A nanobody against a bacterial response regulatory domain

The target, a bacterial response regulatory domain-containing protein: MGTVLVVEDSATDMQIIINCLQQGGINVLTADSGEAALEKLNTHKPDVIVLDVVLPGCSGFEVCRDLKAAANTSKIPIVICSTKSGEMDKFWGMKQGADAYLAKPVDQEELLRTVKQLTLR

The starting binder, a nanobody of 119 residues: EVQLVESGGGLVQPGRSLTLSCAASGFTFSTEALGWYRQAPGKQRELVAAIFKTYTLYADSVKGRFTISRDNAKNSIYLQMNSLRPEDTALYYCARIYDLDPSSEYNYWGQGTQVTVSS

The two are predicted to dock like this:
Amino acid sequence: MGTVLVVEDSATDMQIIINCLQQGGINVLTADSGEAALEKLNTHKPDVIVLDVVLPGCSGFEVCRDLKAAANTSKIPIVICSTKSGEMDKFWGMKQGADAYLAKPVDQEELLRTVKQLTLR
Amino acid sequence: EVQLVESGGGLVQPGRSLTLSCAASGFTFSTEALGWYRQAPGKQRELVAAIFKTYTLYADSVKGRFTISRDNAKNSIYLQMNSLRPEDTALYYCARIYDLDPSSEYNYWGQGTQVTVSS
Repeated sequence: MGTVLVVEDSATDMQIIINCLQQGGINVLTADSGEAALEKLNTHKPDVIVLDVVLPGCSGFEVCRDLKAAANTSKIPIVICSTKSGEMDKFWGMKQGADAYLAKPVDQEELLRTVKQLTLR
Repeated sequence: EVQLVESGGGLVQPGRSLTLSCAASGFTFSTEALGWYRQAPGKQRELVAAIFKTYTLYADSVKGRFTISRDNAKNSIYLQMNSLRPEDTALYYCARIYDLDPSSEYNYWGQGTQVTVSS
């Protein structure tokens, strides 16, 4: 049983992702901004982070880069899940250290498979 | 000092092929994103292809015709250009890519190699 931190500012998209993960038996922590995610990570160590790059006040690509640069979070796999899903966005996300890049609207089976595979690592 | 040295440009007939090479030095080659941009007269510099580790990205206008590759042992990237068209005519730049947007001050550029596709 794994724990996932979901970073998403859309209440609708957050609930979709939560429902998908909980149906797979995954515990879910939530953050609605990059800043809230950092605060949560000071006190929790999720097995995987699911991150939207369209966030209030900052780019989720920068959040991904910063998390992968910091010693206390660099080992946590990051799945980007976003409406910004062009080939250029995917290339850029992988360059920032993302472990996977998934397009919205979320394919629930693909999200579960991806998160479970990264949790086994 | 970062250096990027392009070669392989030239004049070719439409439908023919050309291979560009870029030798890189002055940075850790295997951990950087590298790529090819081009600029035709009167146009903005545009991304052609990028490579980061095993990930590749291509402009829509060149998909299926151009292939980027890298050789970490030779600190080089290559652009194989097949089925060349007159609209591929441009000055081709090798880049160490900090940001895909060509206007970023932190990108590094070679001097460019001219590709001209003409009858």

The site was a largely helical surface where the target's M88, F91, W92 and M94 formed a hydrophobic patch alongside its charged E87 and K95. The binder's CDR2 loop covered target F91 with A50, F52, Y55 and L57, while D99 and L100 of CDR3 met target W92. A33 of CDR1 rested on target K95, and framework K63 formed a salt bridge with target E87.

All structures and changes in binding were computed, reflecting a model's assessment of each interface, and none was measured. Residues are numbered sequentially along each chain, without an antibody numbering scheme.

The Y55→K/D99→L mutant was predicted to bind far less avidly than the starting design. Binder Y55 had lain against target F91 and M94, and binder D99 against target W92. The mutant could not be placed reliably. Trading an aromatic ring for a charge beside hydrophobic residues was a plausible cost, but the two mutations were not separated, and neither was kept.

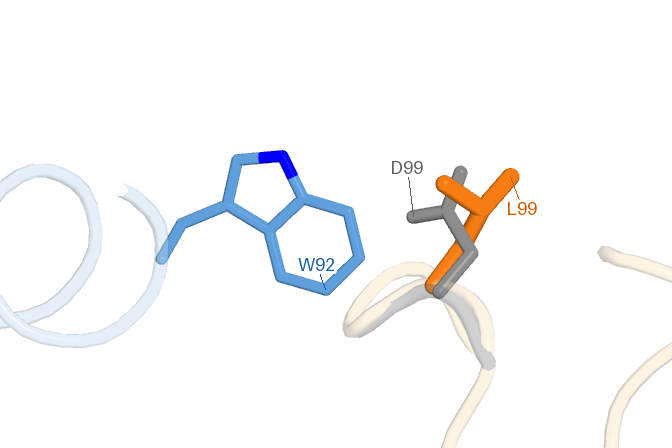
D99→L beside target W92, with the mutant laid onto the earlier pose, the old side chain in gray, the new in orange and the target's residues in blue. Here and below, any dashes link polar atoms that lie close in one sampled model; the discussion ignores those that don't recur across predictions.

Under Y98→D, the modelled affinity moved upward, and this mutant became the best design so far. The CDR3 tyrosine had only grazed target R65 and W92, and the aspartate grazed W92 alone. Elsewhere, binder A33 gained contact with target F91. These small shifts did not clearly explain the gain, though they suggested that the ring had contributed little.

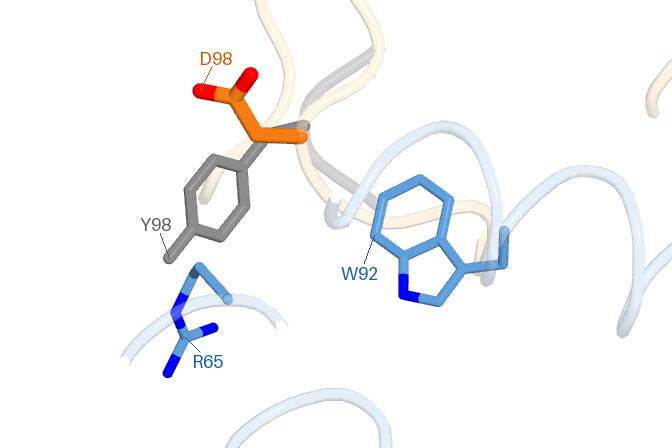
Y98→D with target R65 and W92.

D99→Y/P102→G brought a predicted gain in affinity, and both mutations were carried forward. Binder D99 had by now only brushed target W92, whereas Y99 lay against target F61, M88, D89 and W92 and hydrogen-bonded to D89. Binder P102 had made no steady contact, and G102 lightly touched target K84.

Their CDR3 neighbours shifted too: I97 met target W92, while L100 left target M88 for F61 and made a backbone hydrogen bond to target S59. Tyrosine seemed suited to a hydrophobic surface with an acidic edge, and glycine may have let the loop settle there, but the credit belonged to the pair.

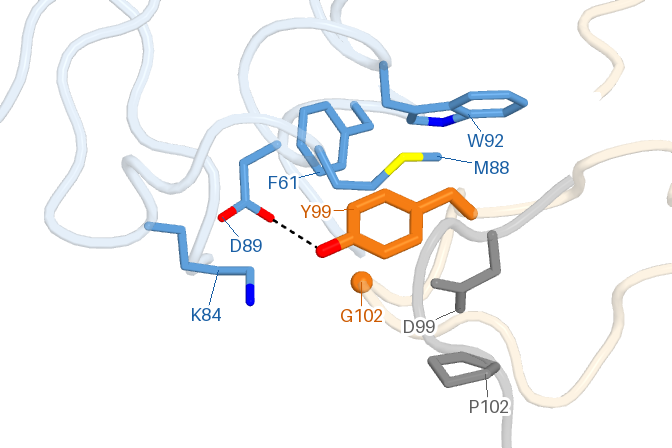
D99→Y/P102→G with target F61, K84, M88, D89 and W92, the old binder laid onto the new pose.

According to the prediction, Y55→Q/I97→N made the binder much worse at holding the target than the best design so far. Binder Y55 had covered target F91 and M94, and binder I97 had covered target M88 and W92. No dependable complex emerged. Both mutations put polar amides where nonpolar surfaces had met, and amides are generally costly to bury without hydrogen-bonding partners.

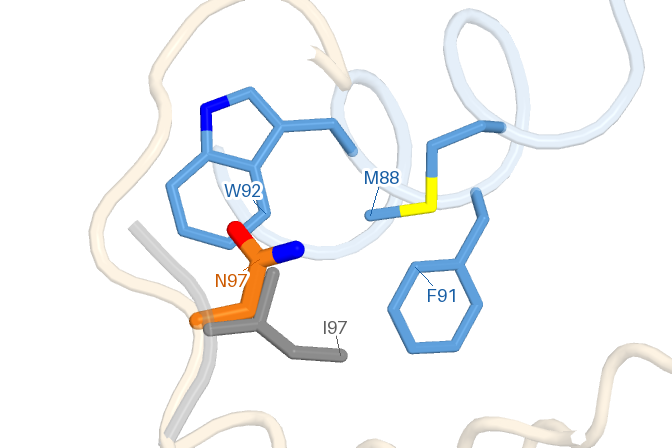
I97→N with target M88, F91 and W92, the mutant laid onto the earlier pose.

The computed affinity of A50→I/L100→Y, set against the best design so far, came out far behind. Binder I50 still touched target F91. Binder L100 had contacted target F61, E62, W92 and Q96, with its backbone bonded to S59, but Y100 took up target F61, M88, D89 and W92, hydrogen-bonding to the latter two. Binder Y99 lost target F61 and M88, and binder L57 also lost M88. The new tyrosine appeared to compete with its neighbour for one site, although added bulk at position 50 may have contributed.

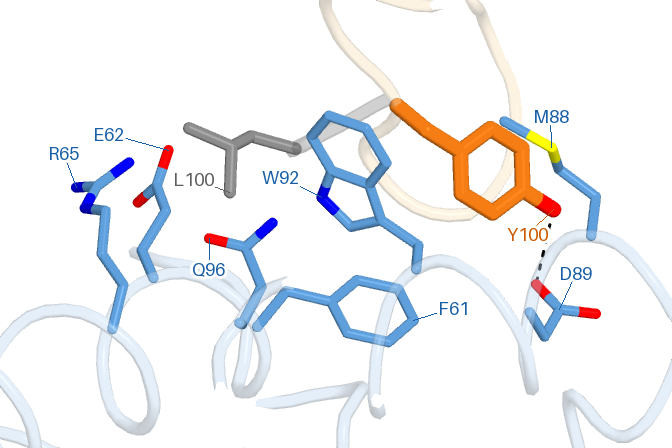
L100→Y with target F61, E62, R65, M88, D89, W92 and Q96.

The F52→L mutant was expected to bind less avidly than the best design so far. Leucine at this CDR2 position touched target F91 and K95, as phenylalanine had. Binder Y99 gained a backbone hydrogen bond to target W92, and binder L100 lost target Q96. The contacts gave no clear cause; perhaps leucine offered less surface without adding an attraction of its own.

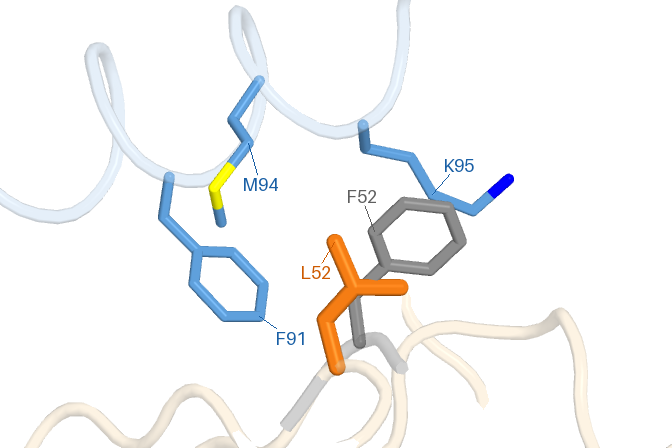
F52→L with target F91, M94 and K95.

With F52→D/L57→I, the predicted affinity rose, giving a new best design so far. Binder D52 retained contact with target F91 and K95 and added a salt bridge to K95. Binder I57 met target E87, M88 and F91, just as leucine had. Backbone hydrogen bonds appeared from binder T31 to target K95 and from binder Y99 to target W92, and framework L47 reached target M88. Meanwhile, binder Y55 lost target M94 and binder L100 lost target Q96. Pairing a charge with the lysine was the likeliest benefit, though neither mutation was tested alone.

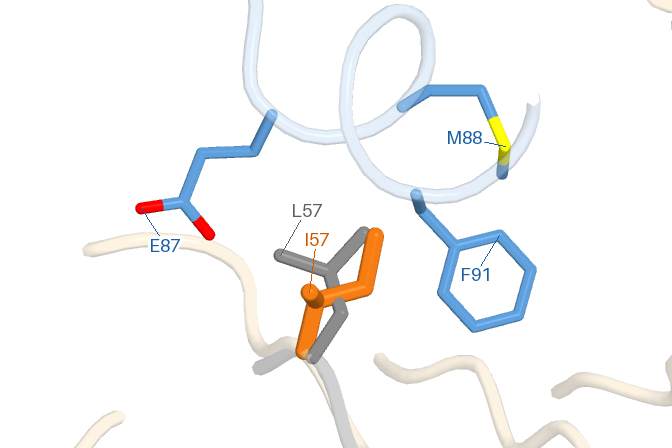
L57→I with target E87, M88 and F91.

G102→F was flagged for a large predicted loss of affinity. In the best design so far, this CDR3 glycine made a backbone hydrogen bond to target K84. With phenylalanine, the model found no convincing way to dock the binder. The bulky ring probably either lacked room or disturbed the loop shape behind that bond.

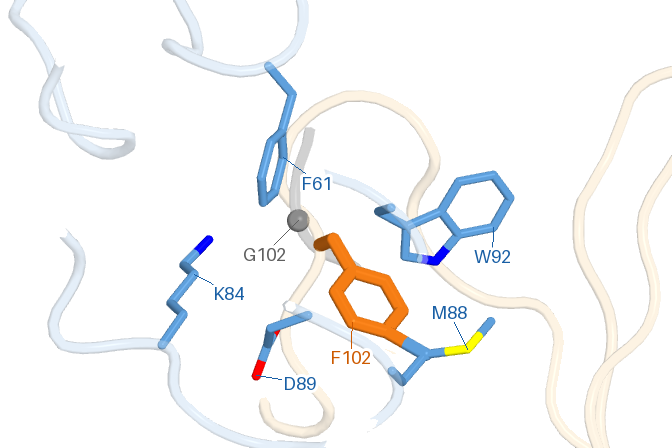
G102→F with target F61, K84, M88, D89 and W92.

In the prediction, I51→L/I97→M greatly weakened the binder's hold. I51 of CDR2 had only skimmed target F91, while I97 of CDR3 had pressed against target M88 and W92. The mutant's position on the target was uncertain. Both mutations preserved hydrophobicity but removed branching next to the backbone, suggesting that shape mattered at one or both positions.

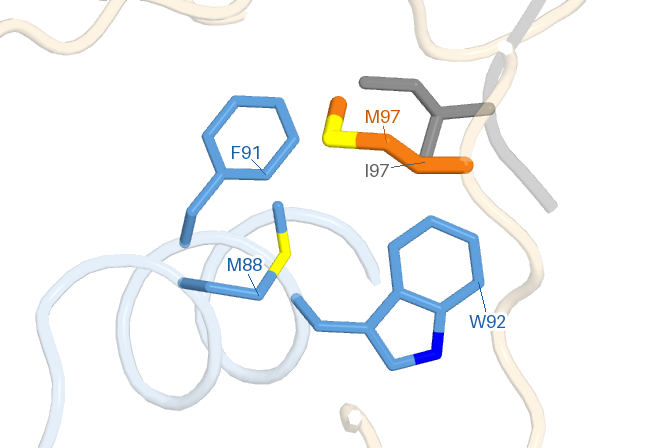
I97→M with target M88, F91 and W92.

Set against the best design so far, Y58→F/G102→A fell far behind in modelled affinity. Binder Y58 had made only glancing contact with target E87, and binder G102 had bonded to target K84. The mutant merely lost a hydroxyl and gained a methyl, yet yielded no reliable binding mode. Even alanine may have restricted the backbone too much at position 102, although a role for the hydroxyl was not excluded.

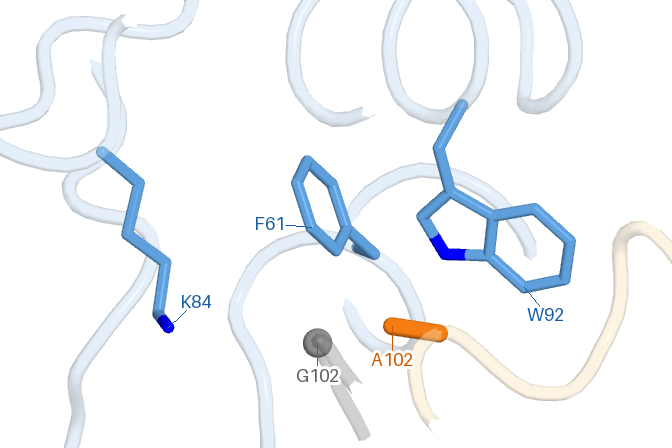
G102→A with target F61, K84 and W92.

The I57→K/G102→E mutant was predicted to bind much less avidly than the best design so far. The new charges looked complementary, since binder I57 had touched target E87 and binder G102 had bonded to target K84, but no trustworthy structure supported either pairing. Isoleucine had also covered target M88 and F91, so the mutations may have sacrificed both hydrophobic fit and glycine's backbone freedom.

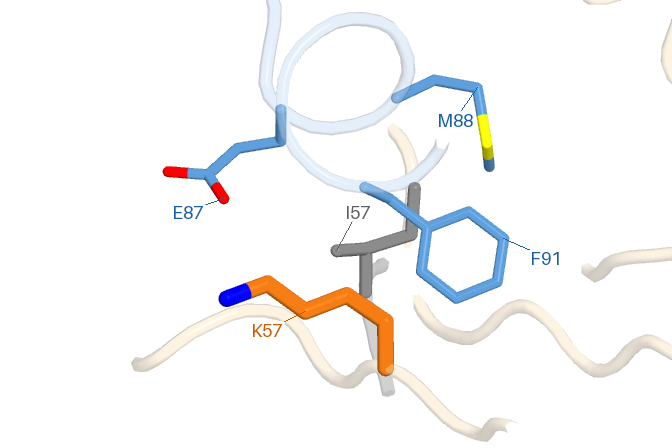
I57→K with target E87, M88 and F91.

Under I57→L/Y99→D, which restored two starting residues, the computed affinity dropped sharply. Binder L57 kept the same partners as isoleucine. Binder D99 still met target M88 and W92, but lost F61 and the hydrogen bond to target D89, instead placing its negative charge near that aspartate. Binder L100 also lost target F61, and binder G102 lost its bond to target K84. The contacts pointed to repulsion and lost packing at position 99 as the main cause.

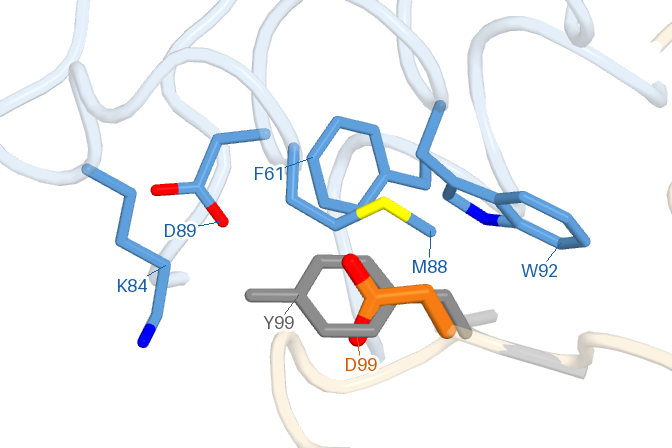
Y99→D with target F61, K84, M88, D89 and W92.

Y58→S/I97→T registered a large loss in expected affinity. Binder Y58 had been at the margin, near target E87, while binder I97 had sat on target M88 and W92. The mutant's contacts could not be read with confidence. Threonine kept isoleucine's branching but was smaller and more polar, which probably suited that patch poorly. Removing the ring at position 58 may also have unsettled CDR2.

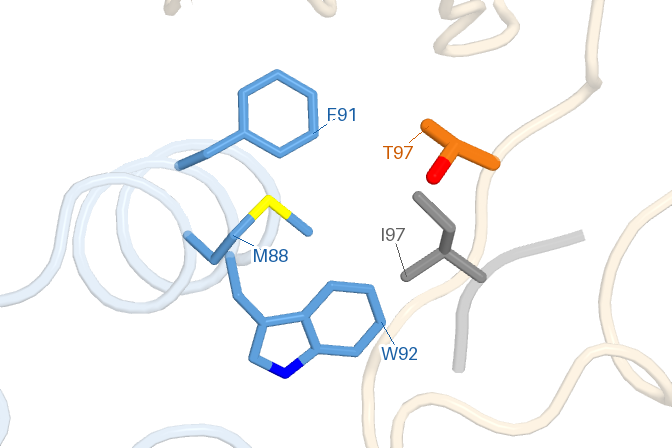
I97→T with target M88, F91 and W92.

According to the model, I51→V/I57→P left the binder far worse at holding the target. Binder I51 had scarcely reached target F91, whereas binder I57 had spanned target E87, M88 and F91. No well-defined complex was obtained. Proline restricts the backbone and removes its amide hydrogen, so it may have distorted CDR2, though the valine's share was unknown.

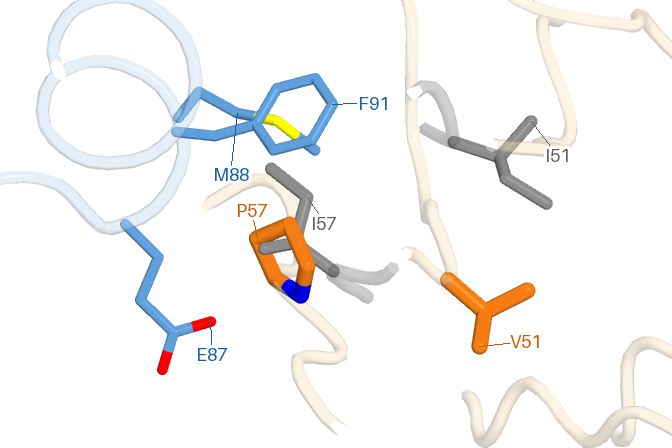
I51→V/I57→P with target E87, M88 and F91.

The predicted affinity of A50→L came out behind that of the best design so far. The CDR2 alanine had touched target F91, and leucine reached target M88 as well. However, binder L47 lost M88 and binder L100 lost target F61. The larger side chain seemed to win its extra contact at the expense of packing elsewhere.

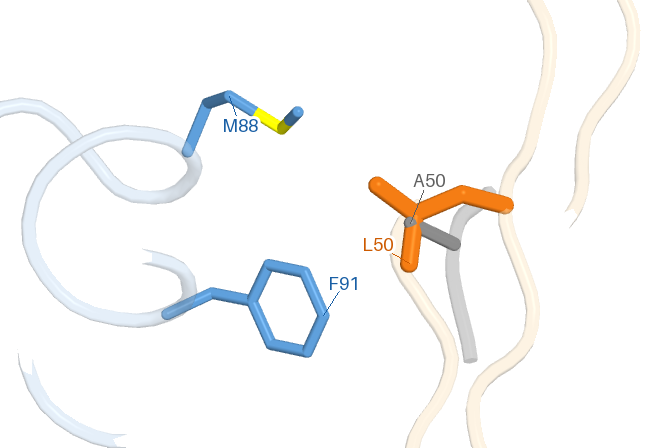
A50→L with target M88 and F91.

The Y55→R/Y99→D mutant was expected to bind far less avidly than the best design so far. Binder Y55 had rested on target F91, and binder Y99 had engaged target F61, M88, D89 and W92. The model could not settle on a placement. Exchanging aromatic rings for charges in both loops probably weakened hydrophobic packing, and the aspartate again risked repulsion from target D89.

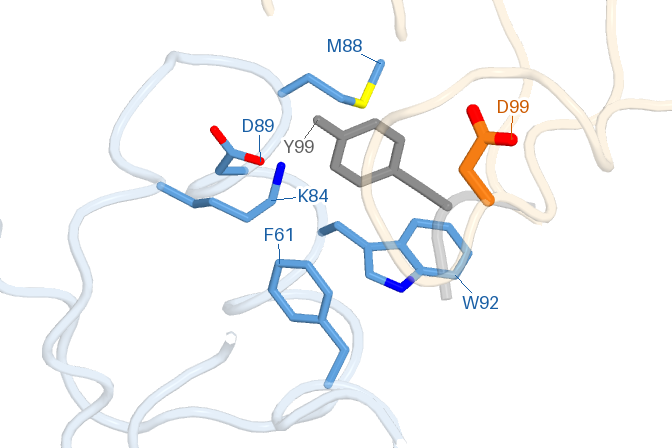
Y99→D with target F61, K84, M88, D89 and W92, the mutant laid onto the earlier pose.

Under G102→P, the modelled affinity moved steeply downward. The glycine had bonded through its backbone to target K84, and the mutant had no credible bound arrangement. Proline had been tolerated here in the starting design, so the loop as rearranged around binder Y99 had apparently come to depend on glycine's flexibility or small size.

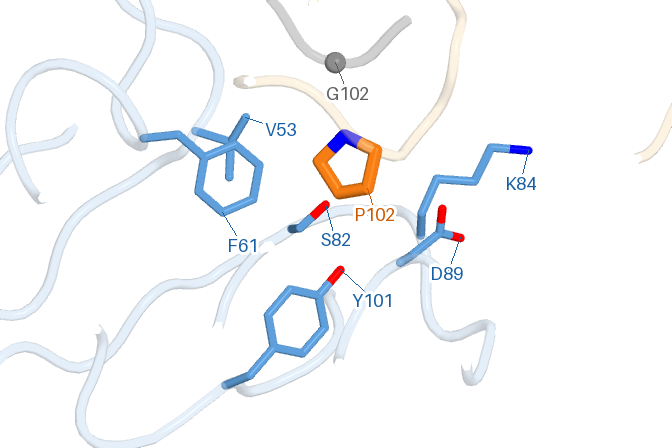
G102→P with target V53, F61, S82, K84, D89 and Y101.

The best design overall carried F52→D/L57→I/Y98→D/D99→Y/P102→G. It was predicted to bind far better than the starting design, and its interface was modelled with confidence.

Its sequence: EVQLVESGGGLVQPGRSLTLSCAASGFTFSTEALGWYRQAPGKQRELVAAIDKTYTIYADSVKGRFTISRDNAKNSIYLQMNSLRPEDTALYYCARIDYLDGSSEYNYWGQGTQVTVSS

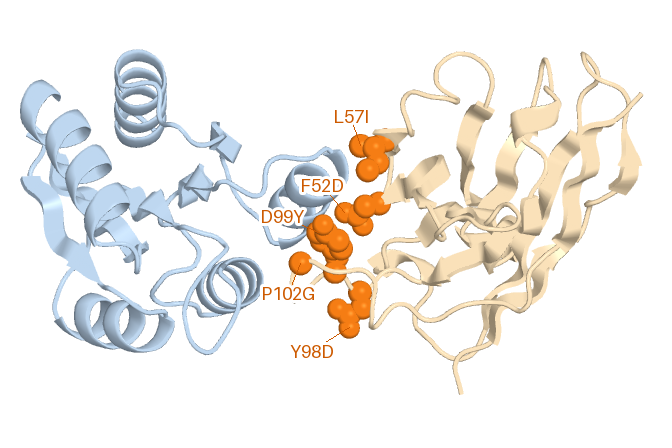
The whole final complex, with the target in pale blue, the binder in pale orange and the side chains that differ from the start as orange spheres.

The predictions favored a binder that covered the target's F61, M88, F91 and W92 while satisfying the polar residues around them. In CDR3, this meant isoleucine at 97 against target M88 and W92, tyrosine at 99 for both packing and a hydrogen bond to target D89, leucine at 100 against target F61, and glycine at 102 with its backbone bonded to target K84. Aspartate was preferred to tyrosine at the peripheral position 98. In CDR2, they favored a small alanine at 50, an aromatic ring at 55 and a branched hydrophobic residue at 57, all around target F91, with aspartate at 52 facing target K95.

Single mutations argued against phenylalanine or proline at binder position 102 and against leucine at 50 or 52. With less certainty, because the mutations came in pairs, the predictions also disfavored other replacements for G102, an acid at 99, a second tyrosine at 100, polar or charged replacements for Y55, lysine or proline at 57, and polar or unbranched residues at 97.